Scientist: The target is a PDZ domain-containing protein from an unclassified Colwellia, possibly just one domain of it: MQYRKKLVILLFVLFSVNSFAGDKKIKIGVTWDYTASGFFSPEVDELIVNKVIANSPAEKAGLKVGDKVLSLEGCNIPGCPASKVKGYLKSDSGTELHLVIENNKGVVENLMITVG

The starting binder is a nanobody: QVQLQESGGGLVQAGGSLRLSCAVSGSISSNKDMDWYRQAPGKQRELVASLFVGIGPDYADSVKGRFTITRDNAKNTVYLQMNSLKPEDTAVYYCHADSGFDSVYIGEDDYWGQGTQVTVSS

The predicted pose of the binder on its target:
Amino acid sequence: MQYRKKLVILLFVLFSVNSFAGDKKIKIGVTWDYTASGFFSPEVDELIVNKVIANSPAEKAGLKVGDKVLSLEGCNIPGCPASKVKGYLKSDSGTELHLVIENNKGVVENLMITVG
Amino acid sequence: QVQLQESGGGLVQAGGSLRLSCAVSGSISSNKDMDWYRQAPGKQRELVASLFVGIGPDYADSVKGRFTITRDNAKNTVYLQMNSLKPEDTAVYYCHADSGFDSVYIGEDDYWGQGTQVTVSS
């Protein structure tokens, strides 16, 4: 009887650790709503935060759902080439990305995201 | 699982041409953007060309007019035609597949090839 209770507790601890350990690592932790124009060499017209993952680099930087990106690494939106926007957002871990955003109250903020 | 394998790199003299190929194997959605990146020694990896789903291709300013990205869906292969090559084009070139601008989790948004060396001699 005593061995079964101790074994059950040990098995619960082992299963719990394996089940919850680091399944996914967060890169930036953001998804976007965007529009772009131009048939060749498309330019981004709008880049708006759709989702921010809890405890992500985006959340730590202060990025919120509905924030509108006005500049990414000094590349102004509207007008930034889509290839530049992609290149910045797909930067390697440890890269510091500088954003200028307009929040839902129209306030302009400077944010920095360190890619995870 | 998606796997990307580049080929066609090598040594070429300035002014020459190369065509890189990226064979895509495994299960991949046709709604992924396909890209070429490059990394020169001592530099950060940079986006060279993108083939966006639903819109036309785009290029880094340094390669516009010289490089062309295309996709052959029947062969499940992406190409980078590189013309008028310069010594500054020397780099390891990587094929990449991604879900556009989203950057949520490592390993969910993008897939990388192993790279192919391109060396342009003067």

How does it sit?

Colleague: All structures and outcomes here are computed, with binding effects predicted from modelled interfaces and never measured. Numbering runs sequentially along each chain, without an antibody scheme.

The binder's CDR3 runs alongside target residues K25 to W32, pairing backbone to backbone, and its F101 sits in a hydrophobic pocket including target W32, Y34, V85 and L89. CDR2 meets the target loop from F39 to P42. Binder D33, D35 and D98 form salt bridges with K86 on a target helix, while binder E108 and D110 pair with target K24 and K27.

Scientist: Taking that as the incumbent, the best design so far, what happens with the binder changes F52Y and G100Q?

Colleague: The variant ranks lower, with no reliable placement on the target. Binder F52 originally touches target A82 and K86, and the G100 backbone hydrogen-bonds to target K90. An added hydroxyl or a side chain replacing glycine could crowd this area, but the effects can't be separated.

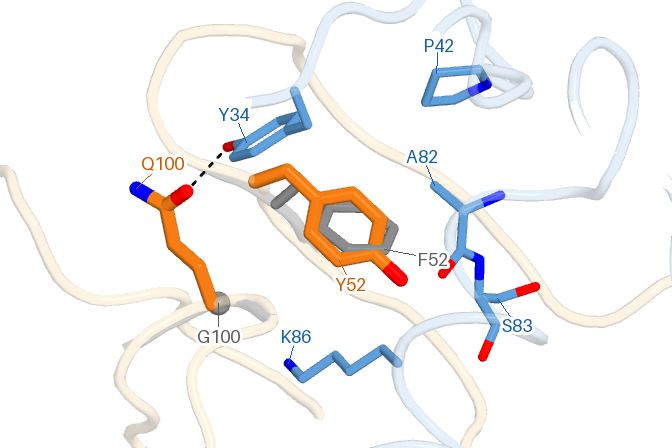
F52Y and G100Q near target Y34, A82 and K86, with old side chains gray, new ones orange and target residues blue. In every panel, a dashed line is a polar contact in that particular model; only those that persist from model to model count as bonds in the text.

Scientist: What about S103T?

Colleague: It ranks about the same. Threonine keeps the hydrogen bonds to the backbone of target G29, V30 and L89, loses the one to I28, and adds contact with K27. There seems to be room for its methyl group.

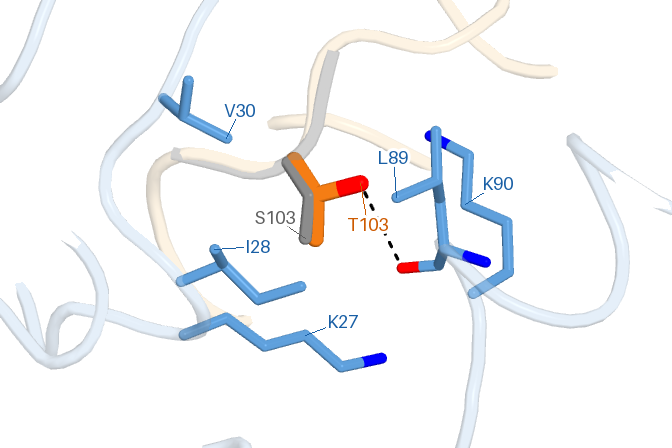
S103T beside target K27, I28, V30 and L89.

Scientist: And D33N with D35T?

Colleague: The ranking holds level. Both salt bridges to target K86 disappear, and N33 only grazes target Y34. Binder S99 gains a hydrogen bond to target K90. These two acids appear dispensable, perhaps because binder D98 still offers a negative charge.

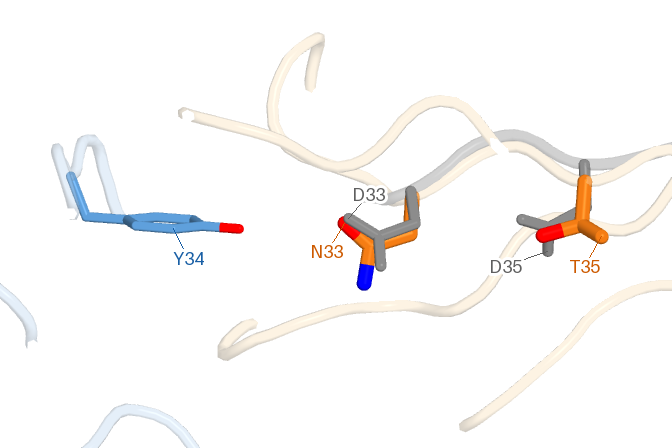
D33N and D35T near target Y34, with the old binder laid onto the new pose.

Scientist: Suppose we combine D58E, F101L and Y105T.

Colleague: That ties with the incumbent, roughly. Leucine reaches less of the pocket but still touches target Y34, V85 and K86. E58 keeps a hydrogen bond to target S83 and loses S41, while T105 gives up the tyrosine's contact with target K24. A smaller hydrophobic residue seems workable at 101 in this combination.

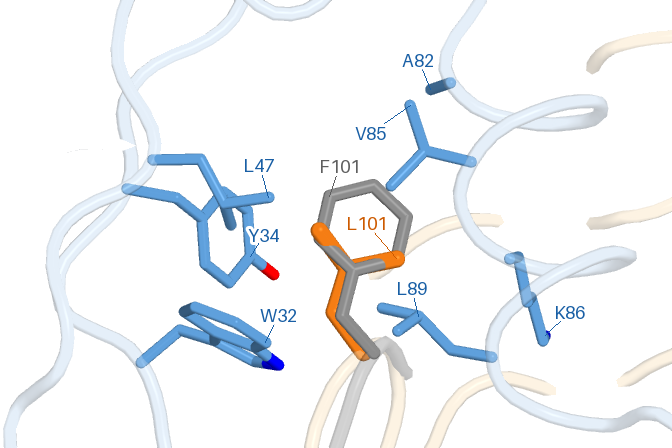
F101L among target W32, Y34, V85 and L89.

Scientist: How do D98Q and F101D fare?

Colleague: They rank worse, and the binding pose is uncertain. Q98 cannot form the aspartate's salt bridge to target K86, and D101 would bury a charge among nonpolar side chains. Either could be costly.

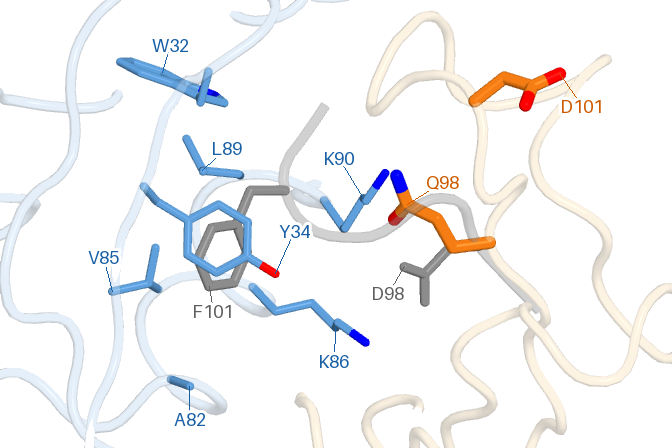
F101D and D98Q near target W32, K86 and K90, with the variant laid onto the earlier pose.

Scientist: What if D58E comes with F101V?

Colleague: This variant ranks lower and has no dependable pose. Since D58E was tolerated alongside leucine, suspicion falls on valine. It is shorter and branches near the backbone, so it may not reach far enough into the pocket.

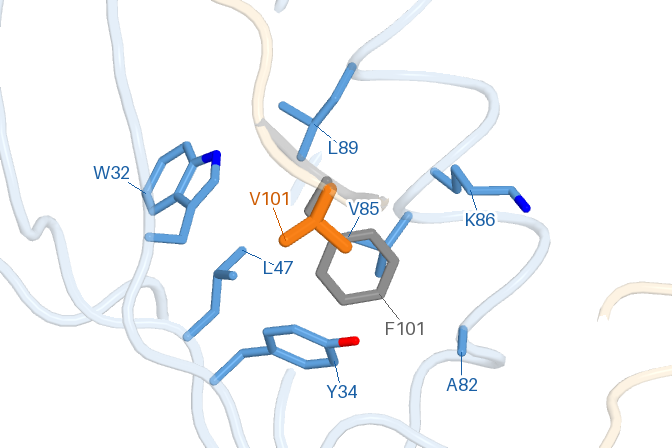
F101V facing target W32, Y34, V85 and L89.

Scientist: Take G56L, G100W and D102Y.

Colleague: Together they rank worse, without a convincing complex. In the incumbent, G56 bonds through its backbone to target F39, G100 to target K90, and D102 to target W32 and K90. Bulky side chains might disrupt that close approach, though no one change can be blamed.

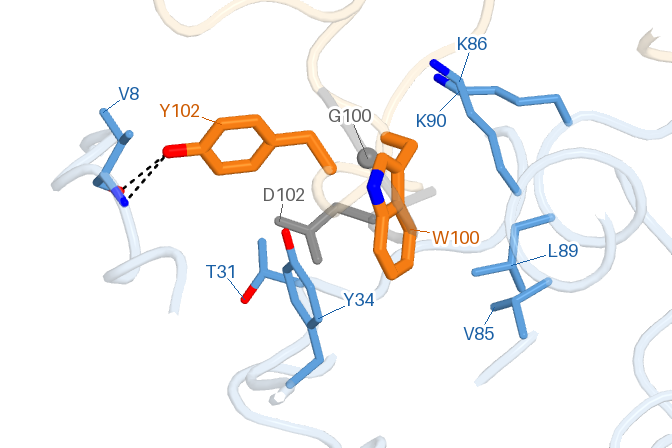
D102Y and G100W near target T31, Y34, K86 and K90.

Scientist: And D33N, F52Y and Y59F?

Colleague: The rank is essentially unchanged, though the binder shifts. N33 and Y52 let go of the target helix, and position 59 goes from brushing target S83 to brushing F39. Binder D110 picks up a salt bridge to target K86 as D35 loses one. Tolerance of F52Y here hints that G100Q was the earlier problem.

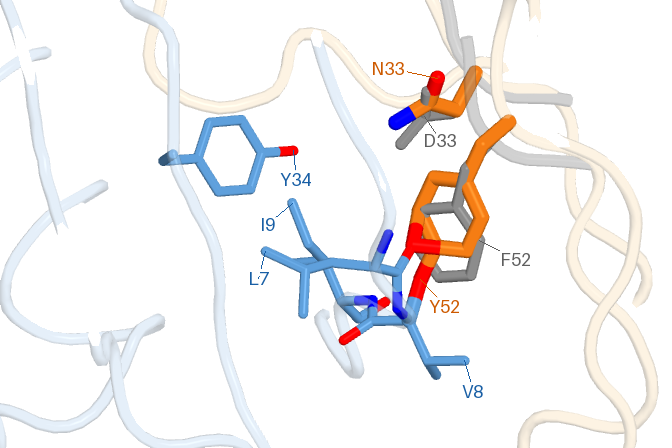
F52Y and D33N near target L7, V8, I9 and Y34, with the old binder laid onto the new pose.

Scientist: What comes of F101N with S103R?

Colleague: A lower rank, and no trustworthy arrangement. Asparagine offers a small polar amide to the hydrophobic pocket. Arginine puts a long, positive side chain where serine fits closely against target I28 to V30, near several target lysines. Both are plausible liabilities.

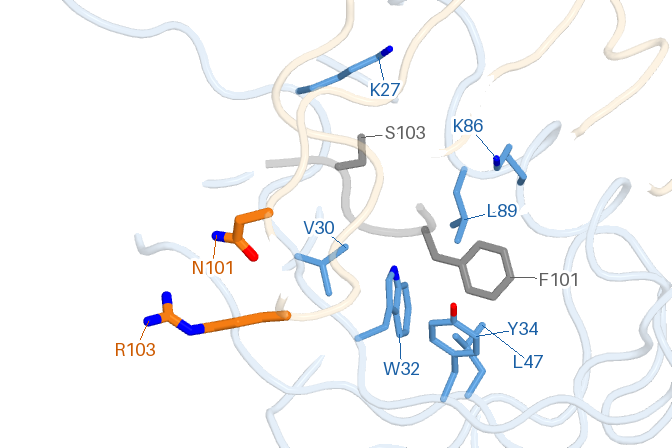
F101N and S103R near target K27, V30, W32 and L89, with the variant laid onto the earlier pose.

Scientist: How about G56I and V104Q?

Colleague: They rank neither higher nor lower. I56 trades the backbone bond to target F39 for contact with P42. Q104 keeps the backbone bond to target K27 and the contact with I53, and also reaches T31. Backbone pairing may explain why a polar replacement fits.

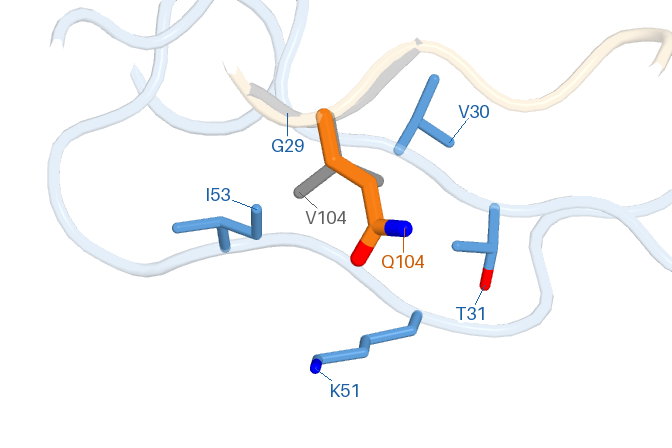
V104Q beside target G29, T31 and I53.

Scientist: What do D33L, F52S and G56A do?

Colleague: The variant ranks much like the incumbent. The pose moves, and none of the changed residues keeps a stable contact. Instead, binder L47 and D58 lean against target F39, and binder D110 pairs with target K86. This side of the interface seems able to rearrange at little cost.

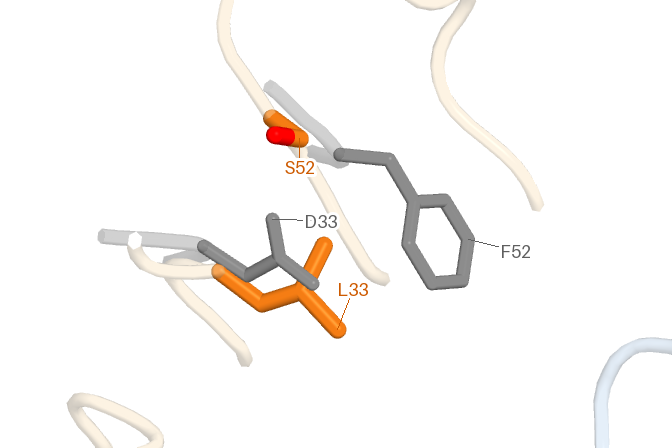
F52S and D33L, with the old binder laid onto the new pose and no target residue close enough to draw.

Scientist: Consider G100E, Y105L and E108S.

Colleague: That combination ranks worse, and its placement is unresolved. It removes the glycine next to the pocket residue, the ring lying against target K24 and I26, and the acid paired with K24. Every variant replacing G100 has ranked lower, but always with other changes present.

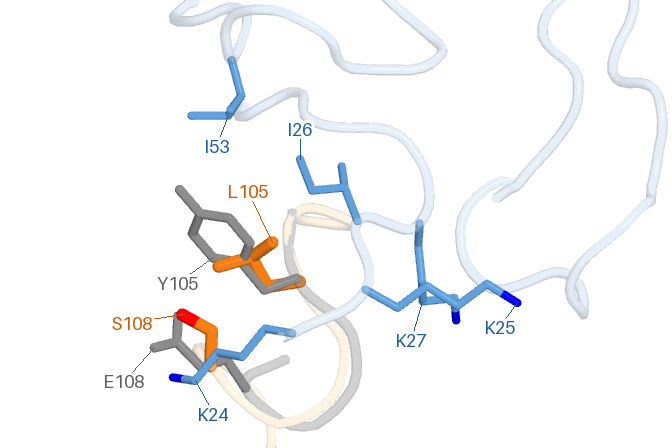
Y105L and E108S near target K24, I26 and K27.

Scientist: What about F101Q alone?

Colleague: It ranks lower, with no credible pose, and here the change is isolated. Glutamine has length, but its polar tip is probably a poor substitute for a phenyl ring among target W32, V85 and L89.

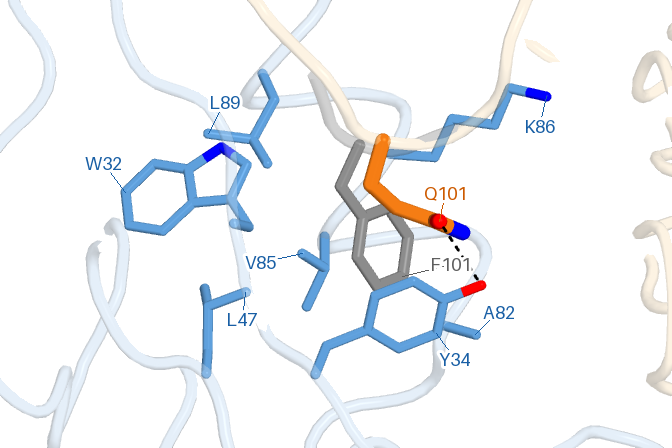
F101Q among target W32, Y34, V85 and L89.

Scientist: And F101W alone?

Colleague: Tryptophan ranks worse too, and leaves the pose in doubt. It is aromatic and largely nonpolar, so the likely difficulty is size or shape. The pocket appears to accommodate phenylalanine or leucine more readily than a fused ring.

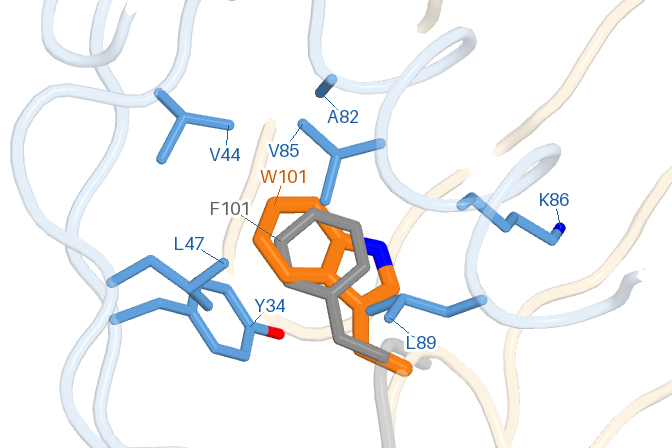
F101W among target Y34, V44, V85 and L89.

Scientist: What happens with P57T, S103T and D110R?

Colleague: This variant ranks far higher and becomes the incumbent. T57 keeps the backbone bond to target S41 and adds one to F39, plausibly because threonine has the backbone NH that proline lacks. T103 now also hydrogen-bonds to target K90, as does binder S99. R110 loses the salt bridge to target K27 and finds no lasting partner. S103T alone was neutral, so the gain presumably involves the other changes or the combination.

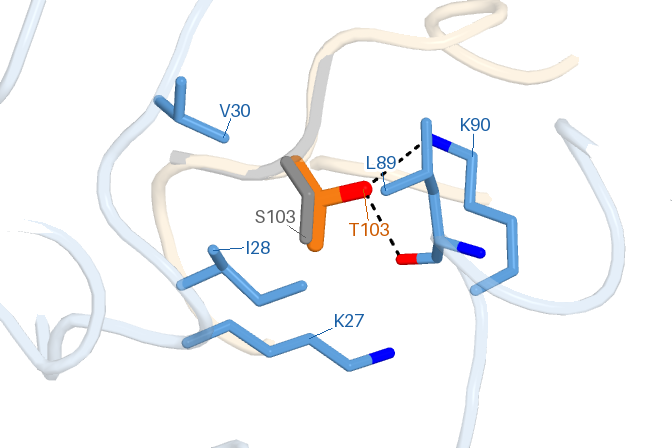
S103T near target K27, I28, L89 and K90.

Scientist: On that design, what about D33F and S99N?

Colleague: They rank better, and both are carried forward. F33 replaces a salt bridge with nonpolar contact against target K86, whose long carbon chain can support a ring. N99 preserves serine's hydrogen bond to target K90. Which change helps is unclear.

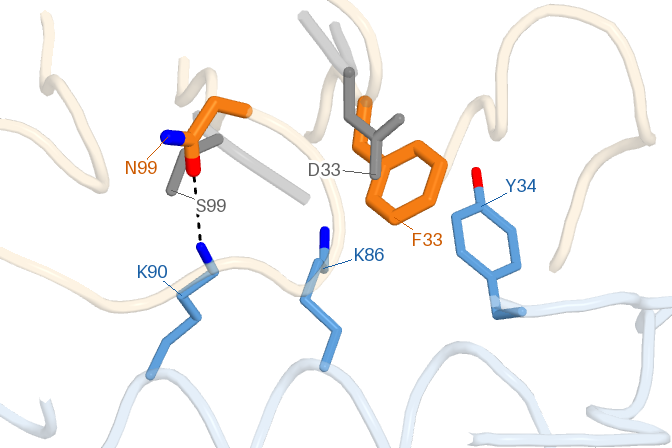
D33F and S99N near target Y34, K86 and K90.

Scientist: Then D58N, D98Y and V104W?

Colleague: The variant ranks far lower, and no pose is well supported. It alters the aspartate bonded to target S41 and S83, removes the D98 salt bridge to target K86, and puts a large ring where valine meets target I53. Lost charge and crowding could both contribute.

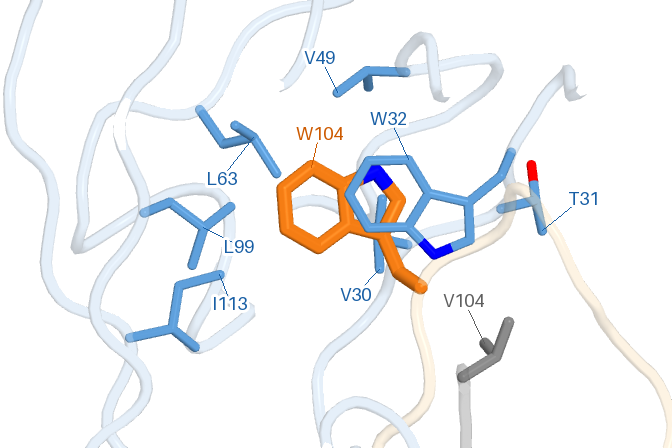
V104W near target V30, T31 and W32, with the variant laid onto the earlier pose.

Scientist: And N31I in the binder's CDR1?

Colleague: It ranks far better, giving a new incumbent. Neither asparagine nor isoleucine holds a contact with the target, so direct contacts don't explain it. Binder F33 gains target A82, and binder F52 moves from target S83 to Y34 and A36. Isoleucine may act indirectly by repositioning the loops.

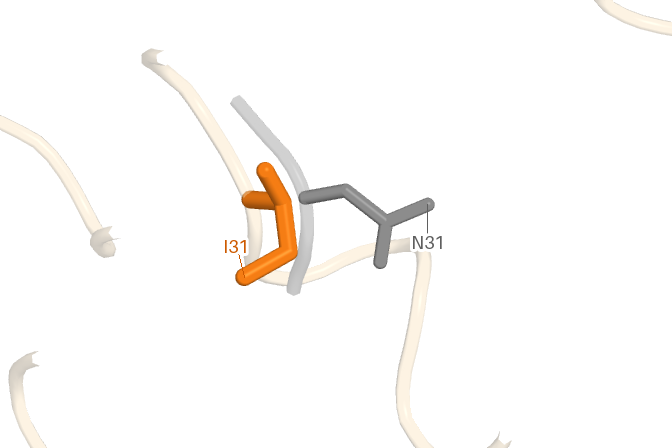
N31I, with no target residue close enough to draw.

Scientist: How do D58M and T103V compare?

Colleague: They rank lower, so the incumbent stays. M58 still touches target S41 but loses the hydrogen bonds to S41 and S83. V103 keeps its backbone pairing, yet lacks the hydroxyl, and the bonds to target L89 and K90 vanish. Both sites may prefer polar groups, though neither change is isolated.

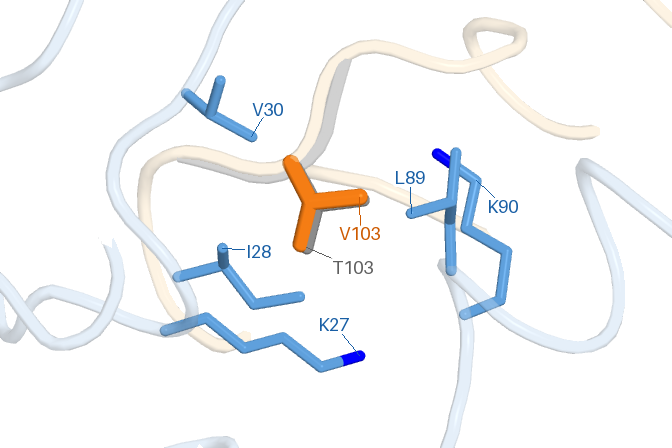
T103V beside target K27, I28, L89 and K90.

Scientist: Which design is best overall?

Colleague: The one carrying N31I, D33F, P57T, S99N, S103T and D110R. It ranks far higher than the start, and its interface is predicted with confidence: QVQLQESGGGLVQAGGSLRLSCAVSGSISSIKFMDWYRQAPGKQRELVASLFVGIGTDYADSVKGRFTITRDNAKNTVYLQMNSLKPEDTAVYYCHADNGFDTVYIGEDRYWGQGTQVTVSS

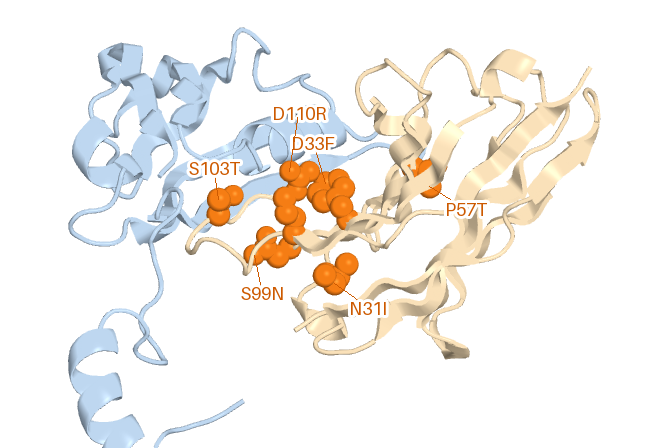
The final complex, with the target pale blue, the binder pale orange and side chains differing from the start as orange spheres.

Scientist: So what does this target want from a binder?

Colleague: The predictions favor a CDR3 that pairs its backbone with target K25 to W32 and fills the hydrophobic pocket with F101. Leucine passed there in one combination, whereas polar residues, valine and tryptophan all appeared in lower-ranking variants. Binder 103 suits a small hydroxyl-bearing side chain, serine or threonine.

Around the target helix, the favored design has acidic D98 and aromatic F33 against K86, with N99 bonding to K90. In CDR2, it has T57 pairing with the target loop and a hydrogen-bonding acid at 58. Isoleucine is preferred to asparagine at binder 31, although it makes no steady contact.

The clearest things to avoid are a polar or oversized residue at 101. On weaker evidence from combined changes, the predictions also discourage replacing G100 or D98, adding much bulk at 102 to 104, and stripping the polar groups from 58 and 103 together.